User: The target is a bacterial TIGR03757 family integrating conjugative element protein: MMFRAPLPLIVAAVLAAGPAHAQQPIQKVEVFVNSAMVLTNAQGATVYRLDGLQQLQDELSQGLPSDPNKAAQIAQQRMRAMGAGLQERASNAATGIGLATQYGVDRMPAVVVNGQAIVYGVTDVAEAVRLFLKSAQAQDNGRRP

The starting design is a 63-residue minibinder: MSDDDERTRRIVFRLLVEFLREIHSDSDFVRRLERLFDDDDDGRPWWFDRTKPPSRRRLIRFA

Co-folded model of the target and the binder:
Amino acid sequence: MMFRAPLPLIVAAVLAAGPAHAQQPIQKVEVFVNSAMVLTNAQGATVYRLDGLQQLQDELSQGLPSDPNKAAQIAQQRMRAMGAGLQERASNAATGIGLATQYGVDRMPAVVVNGQAIVYGVTDVAEAVRLFLKSAQAQDNGRRP
Amino acid sequence: MSDDDERTRRIVFRLLVEFLREIHSDSDFVRRLERLFDDDDDGRPWWFDRTKPPSRRRLIRFA
């Protein structure tokens, strides 16, 4: 009559889940913001500024003459003067936009934990990580009827 | 903001895209940036509009 009602399945699940219930360590934290946002508790996180190219455009465009050839010449001189700083800022923005697209990030602020979860609406990065850990535990518990 | 300012800002943006092409090995991203020279609002990505306020709605999505 009975299908299976094994007390051993419950016990086996508890034993198998004991040490395996440890949360996965936080391996990387990536943050996606623009210049209007202020981050707190972001130590150890990689911060991508998705408006970085527009910020560079603003800075390079200040006080340019109306003549397009002179404007281009002066802007190129400014870019050369920035040196490695231009590359660092442009690469940060470009990489950030690419990663945001890859992860499916569609609004800011966003904190991506382990490339697996996106926490939106929080600029306190430590709080975003705590929310991830809490939600990951609750999701795991909810899967076990 | 004048038409001259908009034109010079487009010149600067083009120079930045050319710089990225030199230092970035690929390619789909740079092509999308090139399309931002078009004034087609339908083509603008979500991150482009700096005037939108930060999202304050807290939520989490698992990939």

Where do they meet?

Expert: The binder's two helices lie against a helical region of the target running roughly from L53 to I97. A long binder loop passes target L50 and V105 to M108, and a short closing strand pairs with the target strand around I118 and Y120. All the structures and effects on binding described here come from computation rather than experiment.

User: What does R32K + L33V + L59K do to the binder?

Expert: This mutant ranks about level with the start, which remains the current lead. In the second helix, neither side chain at position 32 settles against the target, and the shorter V33 only grazes target L53. On the strand, K59 keeps leucine's backbone hydrogen bond and packing with target Y120, but brings a positive charge near target R107.

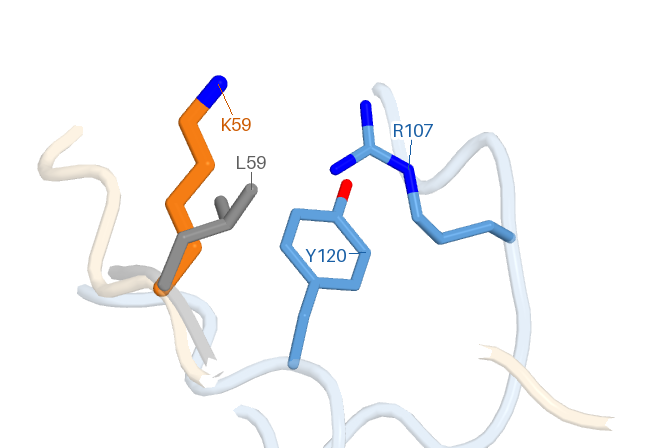
L59K beside target R107 and Y120, with the old side chain gray, the new one orange and target residues blue. Here and below, any dashes link polar atoms that lie close in one sampled model; the text goes by what most predictions agree on, which may be fewer bonds.

User: What about D4E + F62R + A63V?

Expert: Predicted affinity increases, and this becomes the current lead. E4, in the first helix, retains the hydrogen bond to target S66. At the strand's end, R62 trades phenylalanine's packing around target F132 for a hydrogen bond to target Q139. V63 keeps the backbone bond to target Q116 and extends its reach to target Y103, G115, A117 and I118. The larger nonpolar side chain plausibly helps, but no mutation here is tested alone.

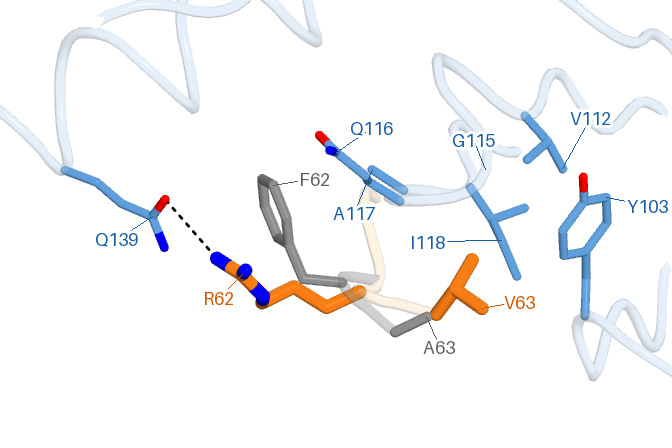
F62R and A63V with target Y103, Q116, I118 and Q139.

User: And R9H, in the first helix?

Expert: The ranking hardly moves, so R9 stays. Histidine preserves the backbone hydrogen bond to target Q57, touches target S61, and replaces the salt bridge to target D58 with a hydrogen bond. These polar contacts may be roughly interchangeable.

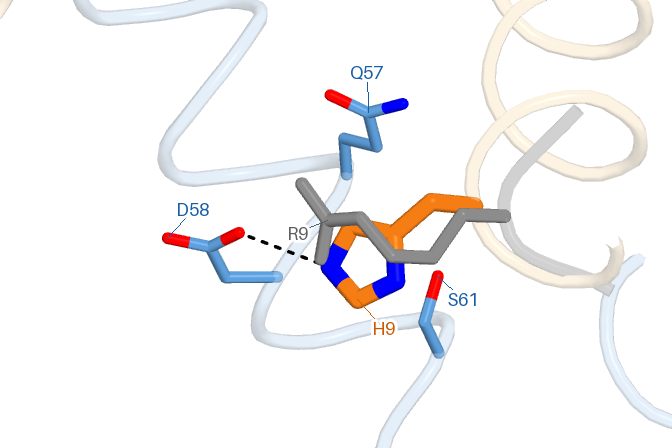
R9H among target Q57, D58 and S61.

User: How does R10Q + F48Y + L59P fare?

Expert: It scores below the current lead. Position 10 only brushes target Q57 either way. In the loop, Y48 still rests on target Q54 but loses its backbone hydrogen bond there, while P59 keeps its contacts with target Y120. The lost bond or proline's constraint on the strand could be responsible.

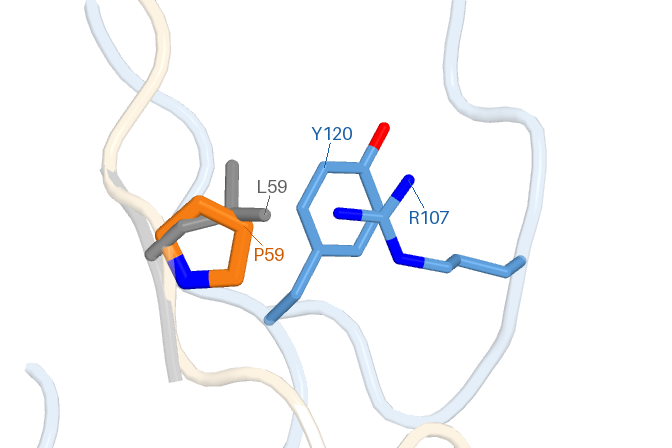
L59P next to target R107 and Y120.

User: What happens with R56M in the loop?

Expert: Predicted binding is essentially unchanged. Arginine merely skims target G121, whereas methionine lies against target P109. That added nonpolar contact seems to offer little, and the mutation is not kept.

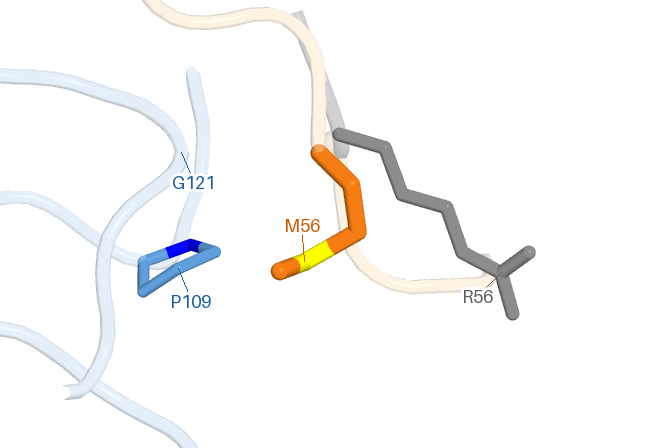
R56M with target P109 and G121.

User: And L59S?

Expert: It scores on a par with the current lead, which keeps its leucine. Serine gives up packing against target Y120 and hydrogen bonds to target R107. The backbone bond to Y120 survives, suggesting that strand pairing matters more here than the side chain.

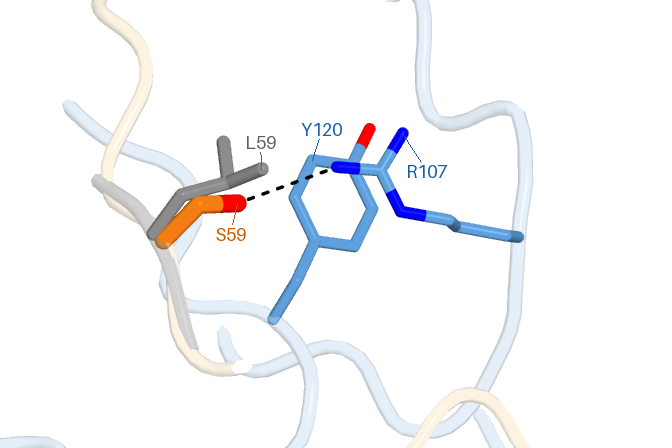
L59S alongside target R107 and Y120.

User: What does W47F do?

Expert: It is predicted to impair binding. The smaller ring still meets target L50 and I97, but the neighboring binder residue W46 loses its hydrogen bond to the backbone of target V105. Tryptophan's bulk may help position the loop, and a new salt bridge from binder R50 to target D51 apparently cannot compensate.

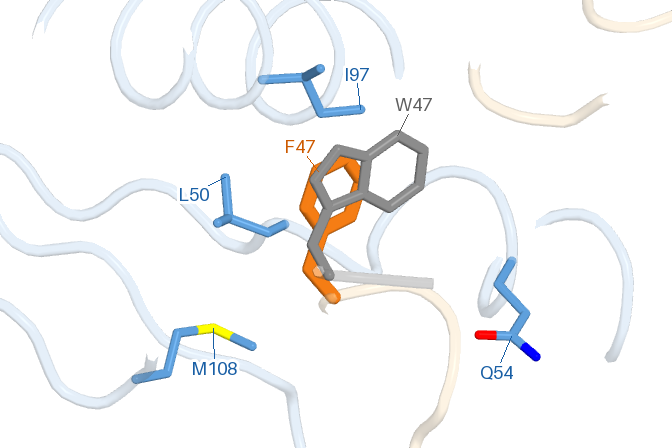
W47F amid target L50, Q54, I97 and M108.

User: How about R50N, further along the binder loop?

Expert: Predicted affinity decreases. Arginine stretches along target D51 and Q54 and forms a salt bridge with target D58, while asparagine makes no lasting contact. This acidic patch appears to suit a long, positively charged side chain.

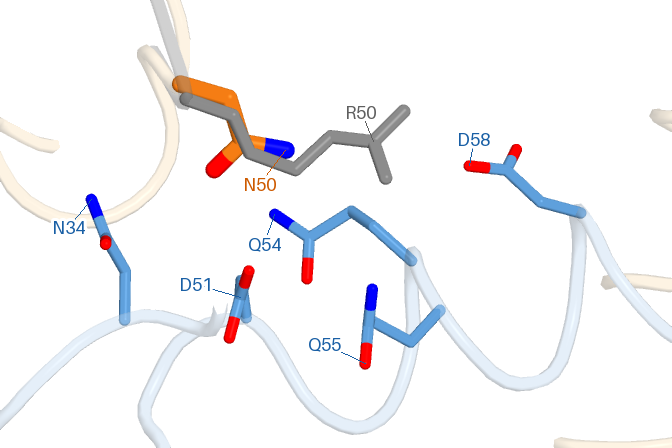
R50N with target D51, Q54 and D58.

User: What is the effect of L20E in the first helix?

Expert: This mutant ranks far worse. Leucine nestles against target L53, A90 and A94. Glutamate retains only the A90 contact, and binder I23 also comes away from target Q87. Placing a carboxylate on this nonpolar surface probably strips it of water without supplying a partner for its charge.

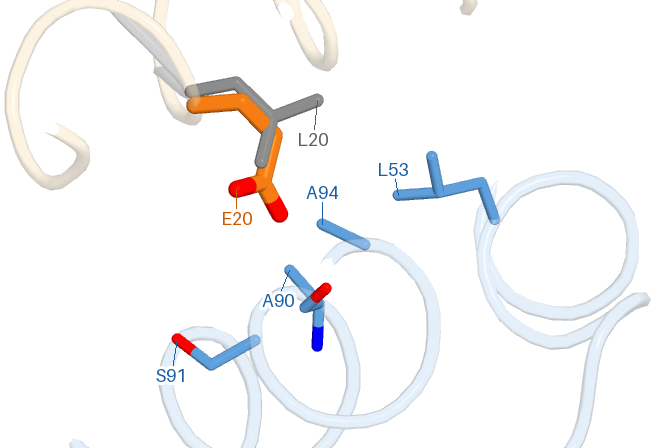
L20E near target L53, A90, S91 and A94.

User: And S55Y in the loop?

Expert: There is no appreciable change in rank, so serine stays. Tyrosine maintains the backbone hydrogen bond with target M108, and adds a hydrogen bond to target R107 and packing against target Y120. The contacts don't explain why these additions bring no gain.

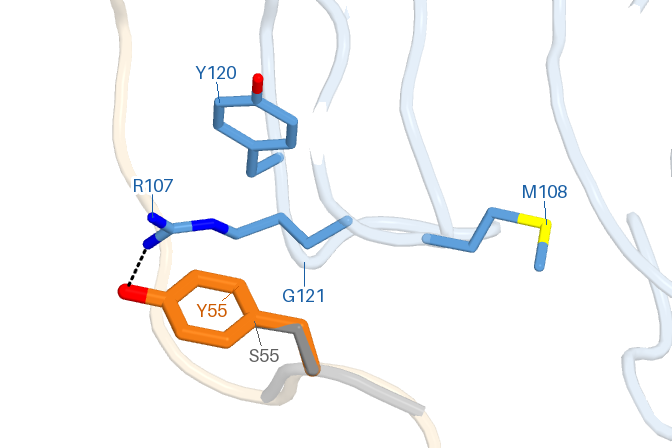
S55Y with target R107, M108 and Y120.

User: What comes of F48P?

Expert: It is inferior to the current lead by the score. F48 leans on target Q54 and hydrogen bonds to it through the backbone, and proline does neither. Binder W46 also loses its contacts with target L50 and V105. With no amide hydrogen and a restricted backbone, proline likely reshapes the loop.

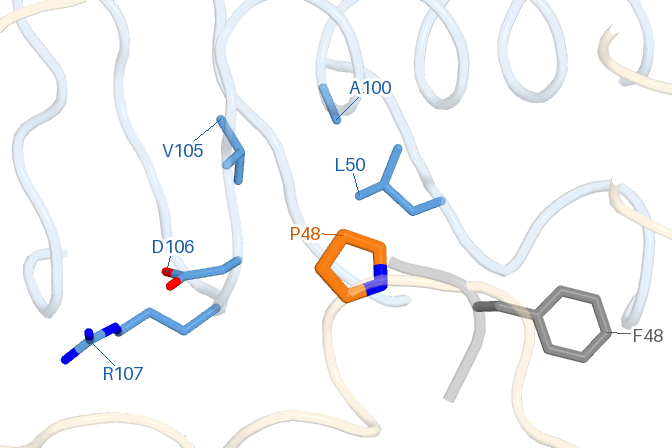
F48P, with the old binder laid onto the new pose, near target L50, V105 and R107.

User: How does F13P + F29Y + L59E compare?

Expert: It ranks worse. P13 still touches target Q57, Y29 in the second helix still covers target A94 and I97, and E59 gains a salt bridge to target R107. However, the first helix shifts its contacts, losing hydrogen bonds to target S66 and Q57 and packing against target L64. Proline distorting that helix is a reasonable guess, though the three effects cannot be separated.

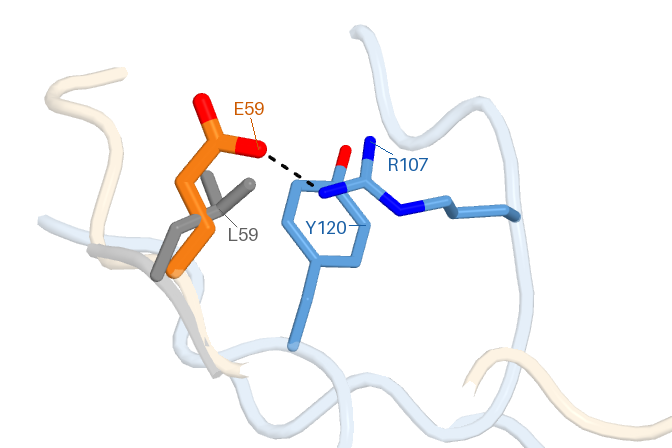
L59E beside target R107 and Y120.

User: What about F13I?

Expert: This mutation is predicted to improve binding and joins the current lead. Isoleucine sits against target Q57 just as phenylalanine does, and the new contact appears elsewhere, between binder F37 in the second helix and target L53. A smaller nonpolar side chain that, unlike proline, preserves helical hydrogen bonding may let the helices settle more snugly onto the target.

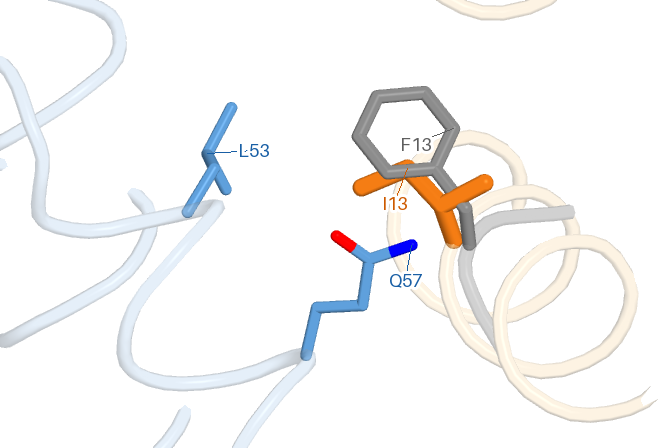
F13I with target L53 and Q57.

User: What happens with D40A + W46Y + D49W, all in the loop?

Expert: Predicted affinity decreases sharply. Position 40 stays clear of the target. W46 normally occupies a pocket formed by target L50 and V105 to M108, hydrogen bonding to the V105 backbone, but Y46 touches only target I97. W49 takes over the pocket and the bond, where aspartate has no stable contact. The loop rearrangement this requires may be costly.

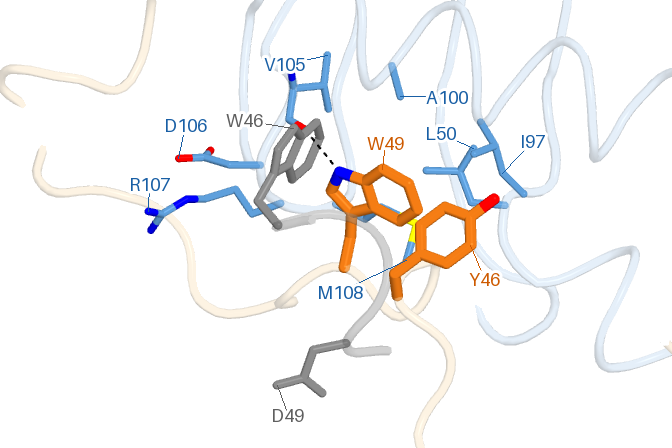
W46Y and D49W, with the old binder laid onto the new pose, among target L50, I97, V105 and M108.

User: And W46Y alone?

Expert: It scores far below the current lead, so this mutation suffices for a large loss. Tyrosine holds none of the pocket contacts, and binder F48 loses its backbone hydrogen bond to target Q54. The pocket seems to need tryptophan's broad double ring and the placement of its hydrogen bond donor.

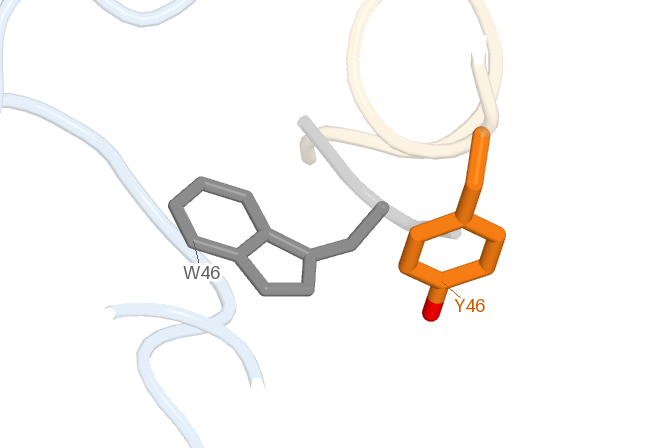
W46Y, with the old binder laid onto the new pose and no target residues drawn.

User: What does W46Y + D49W + I60P give?

Expert: The mutant is greatly inferior by the score. Y46 is off the target and W49 only grazes target Q54, so neither fills the pocket. On the strand, proline loses isoleucine's packing against target V119 and L131. Since W46Y is so damaging alone, proline's share is uncertain.

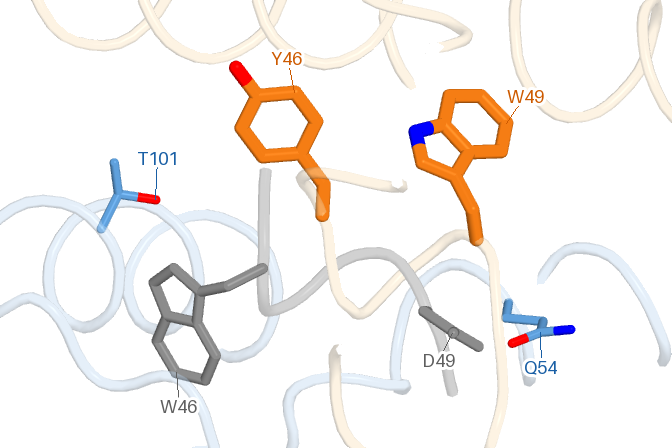
W46Y and D49W, with the old binder laid onto the new pose, near target Q54 and T101.

User: How about T8K in the first helix?

Expert: It ranks about the same, and the current lead stands. Lysine keeps threonine's contact with target L64 and adds a hydrogen bond to that residue's backbone, while binder I13 slips off target Q57. The gain and loss may cancel.

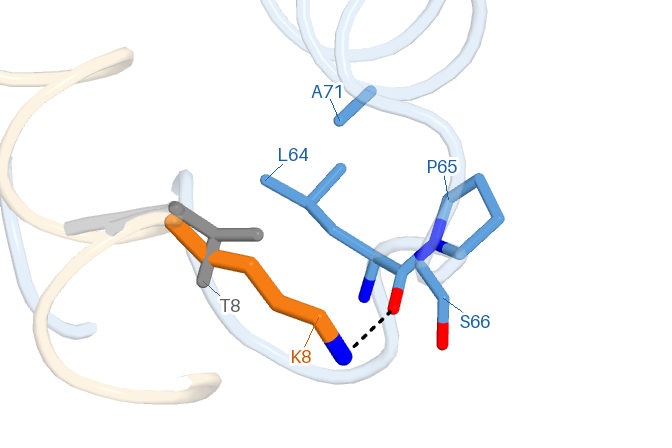
T8K with target L64, P65, S66 and A71.

User: And I60A?

Expert: It is predicted to impair binding severely. Alanine loses the packing against target V119 and L131, making a backbone hydrogen bond with target I118 instead. Binder L59 no longer pairs with target Y120, and binder R58 leaves target V122. Isoleucine's branched, nonpolar side chain probably anchors the strand in register.

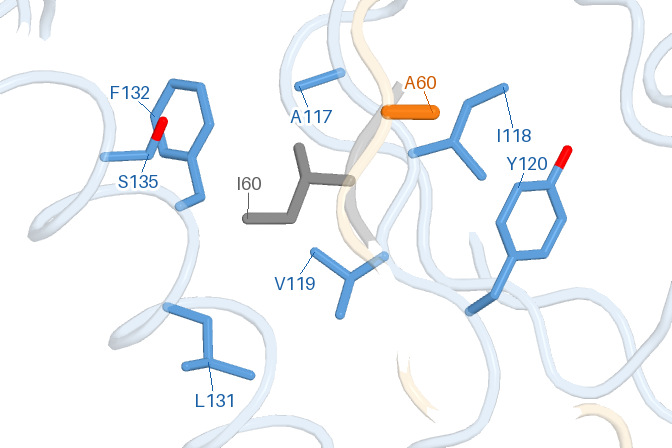
I60A amid target I118, V119, Y120 and L131.

User: Which design is best overall?

Expert: The one carrying D4E + F13I + F62R + A63V, which ranks better than the start and has a confidently predicted interface: MSDEDERTRRIVIRLLVEFLREIHSDSDFVRRLERLFDDDDDGRPWWFDRTKPPSRRRLIRRV

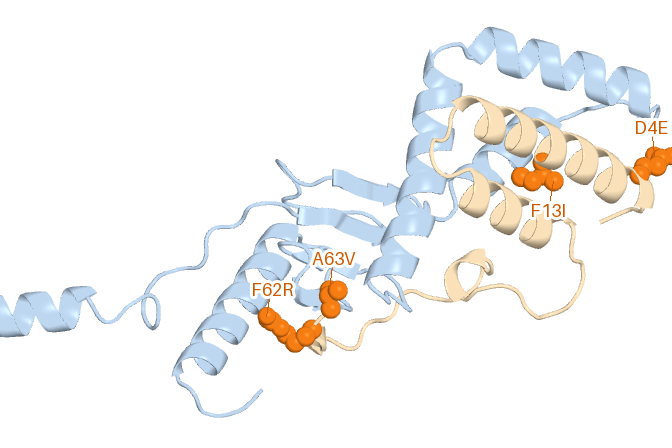
The whole final complex, with the target pale blue, the binder pale orange and side chains that differ from the start as orange spheres.

User: So what does this target want from a binder?

Expert: The predictions favor a hydrophobic anchor in each part of the binder: L20 on the helical patch around target L53 and A90, W46 in the pocket beside target V105, and I60 against target V119 and L131. In the binder loop, they also favor the bulk of W47, the ring and backbone hydrogen bond of F48, and a long, positive R50 facing target D58. Isoleucine is preferred to phenylalanine at binder position 13, and E4, R62 and V63 are favored as a set.

Binder positions 8, 9, 55, 56 and 59 tolerate some variety, though extra contacts there bring no clear predicted gain. The changes to avoid are a negative charge at 20, smaller side chains at 46, 47, 50 or 60, and proline at 48. Proline in the first helix or the strand is also suspect, although it appears only alongside other mutations.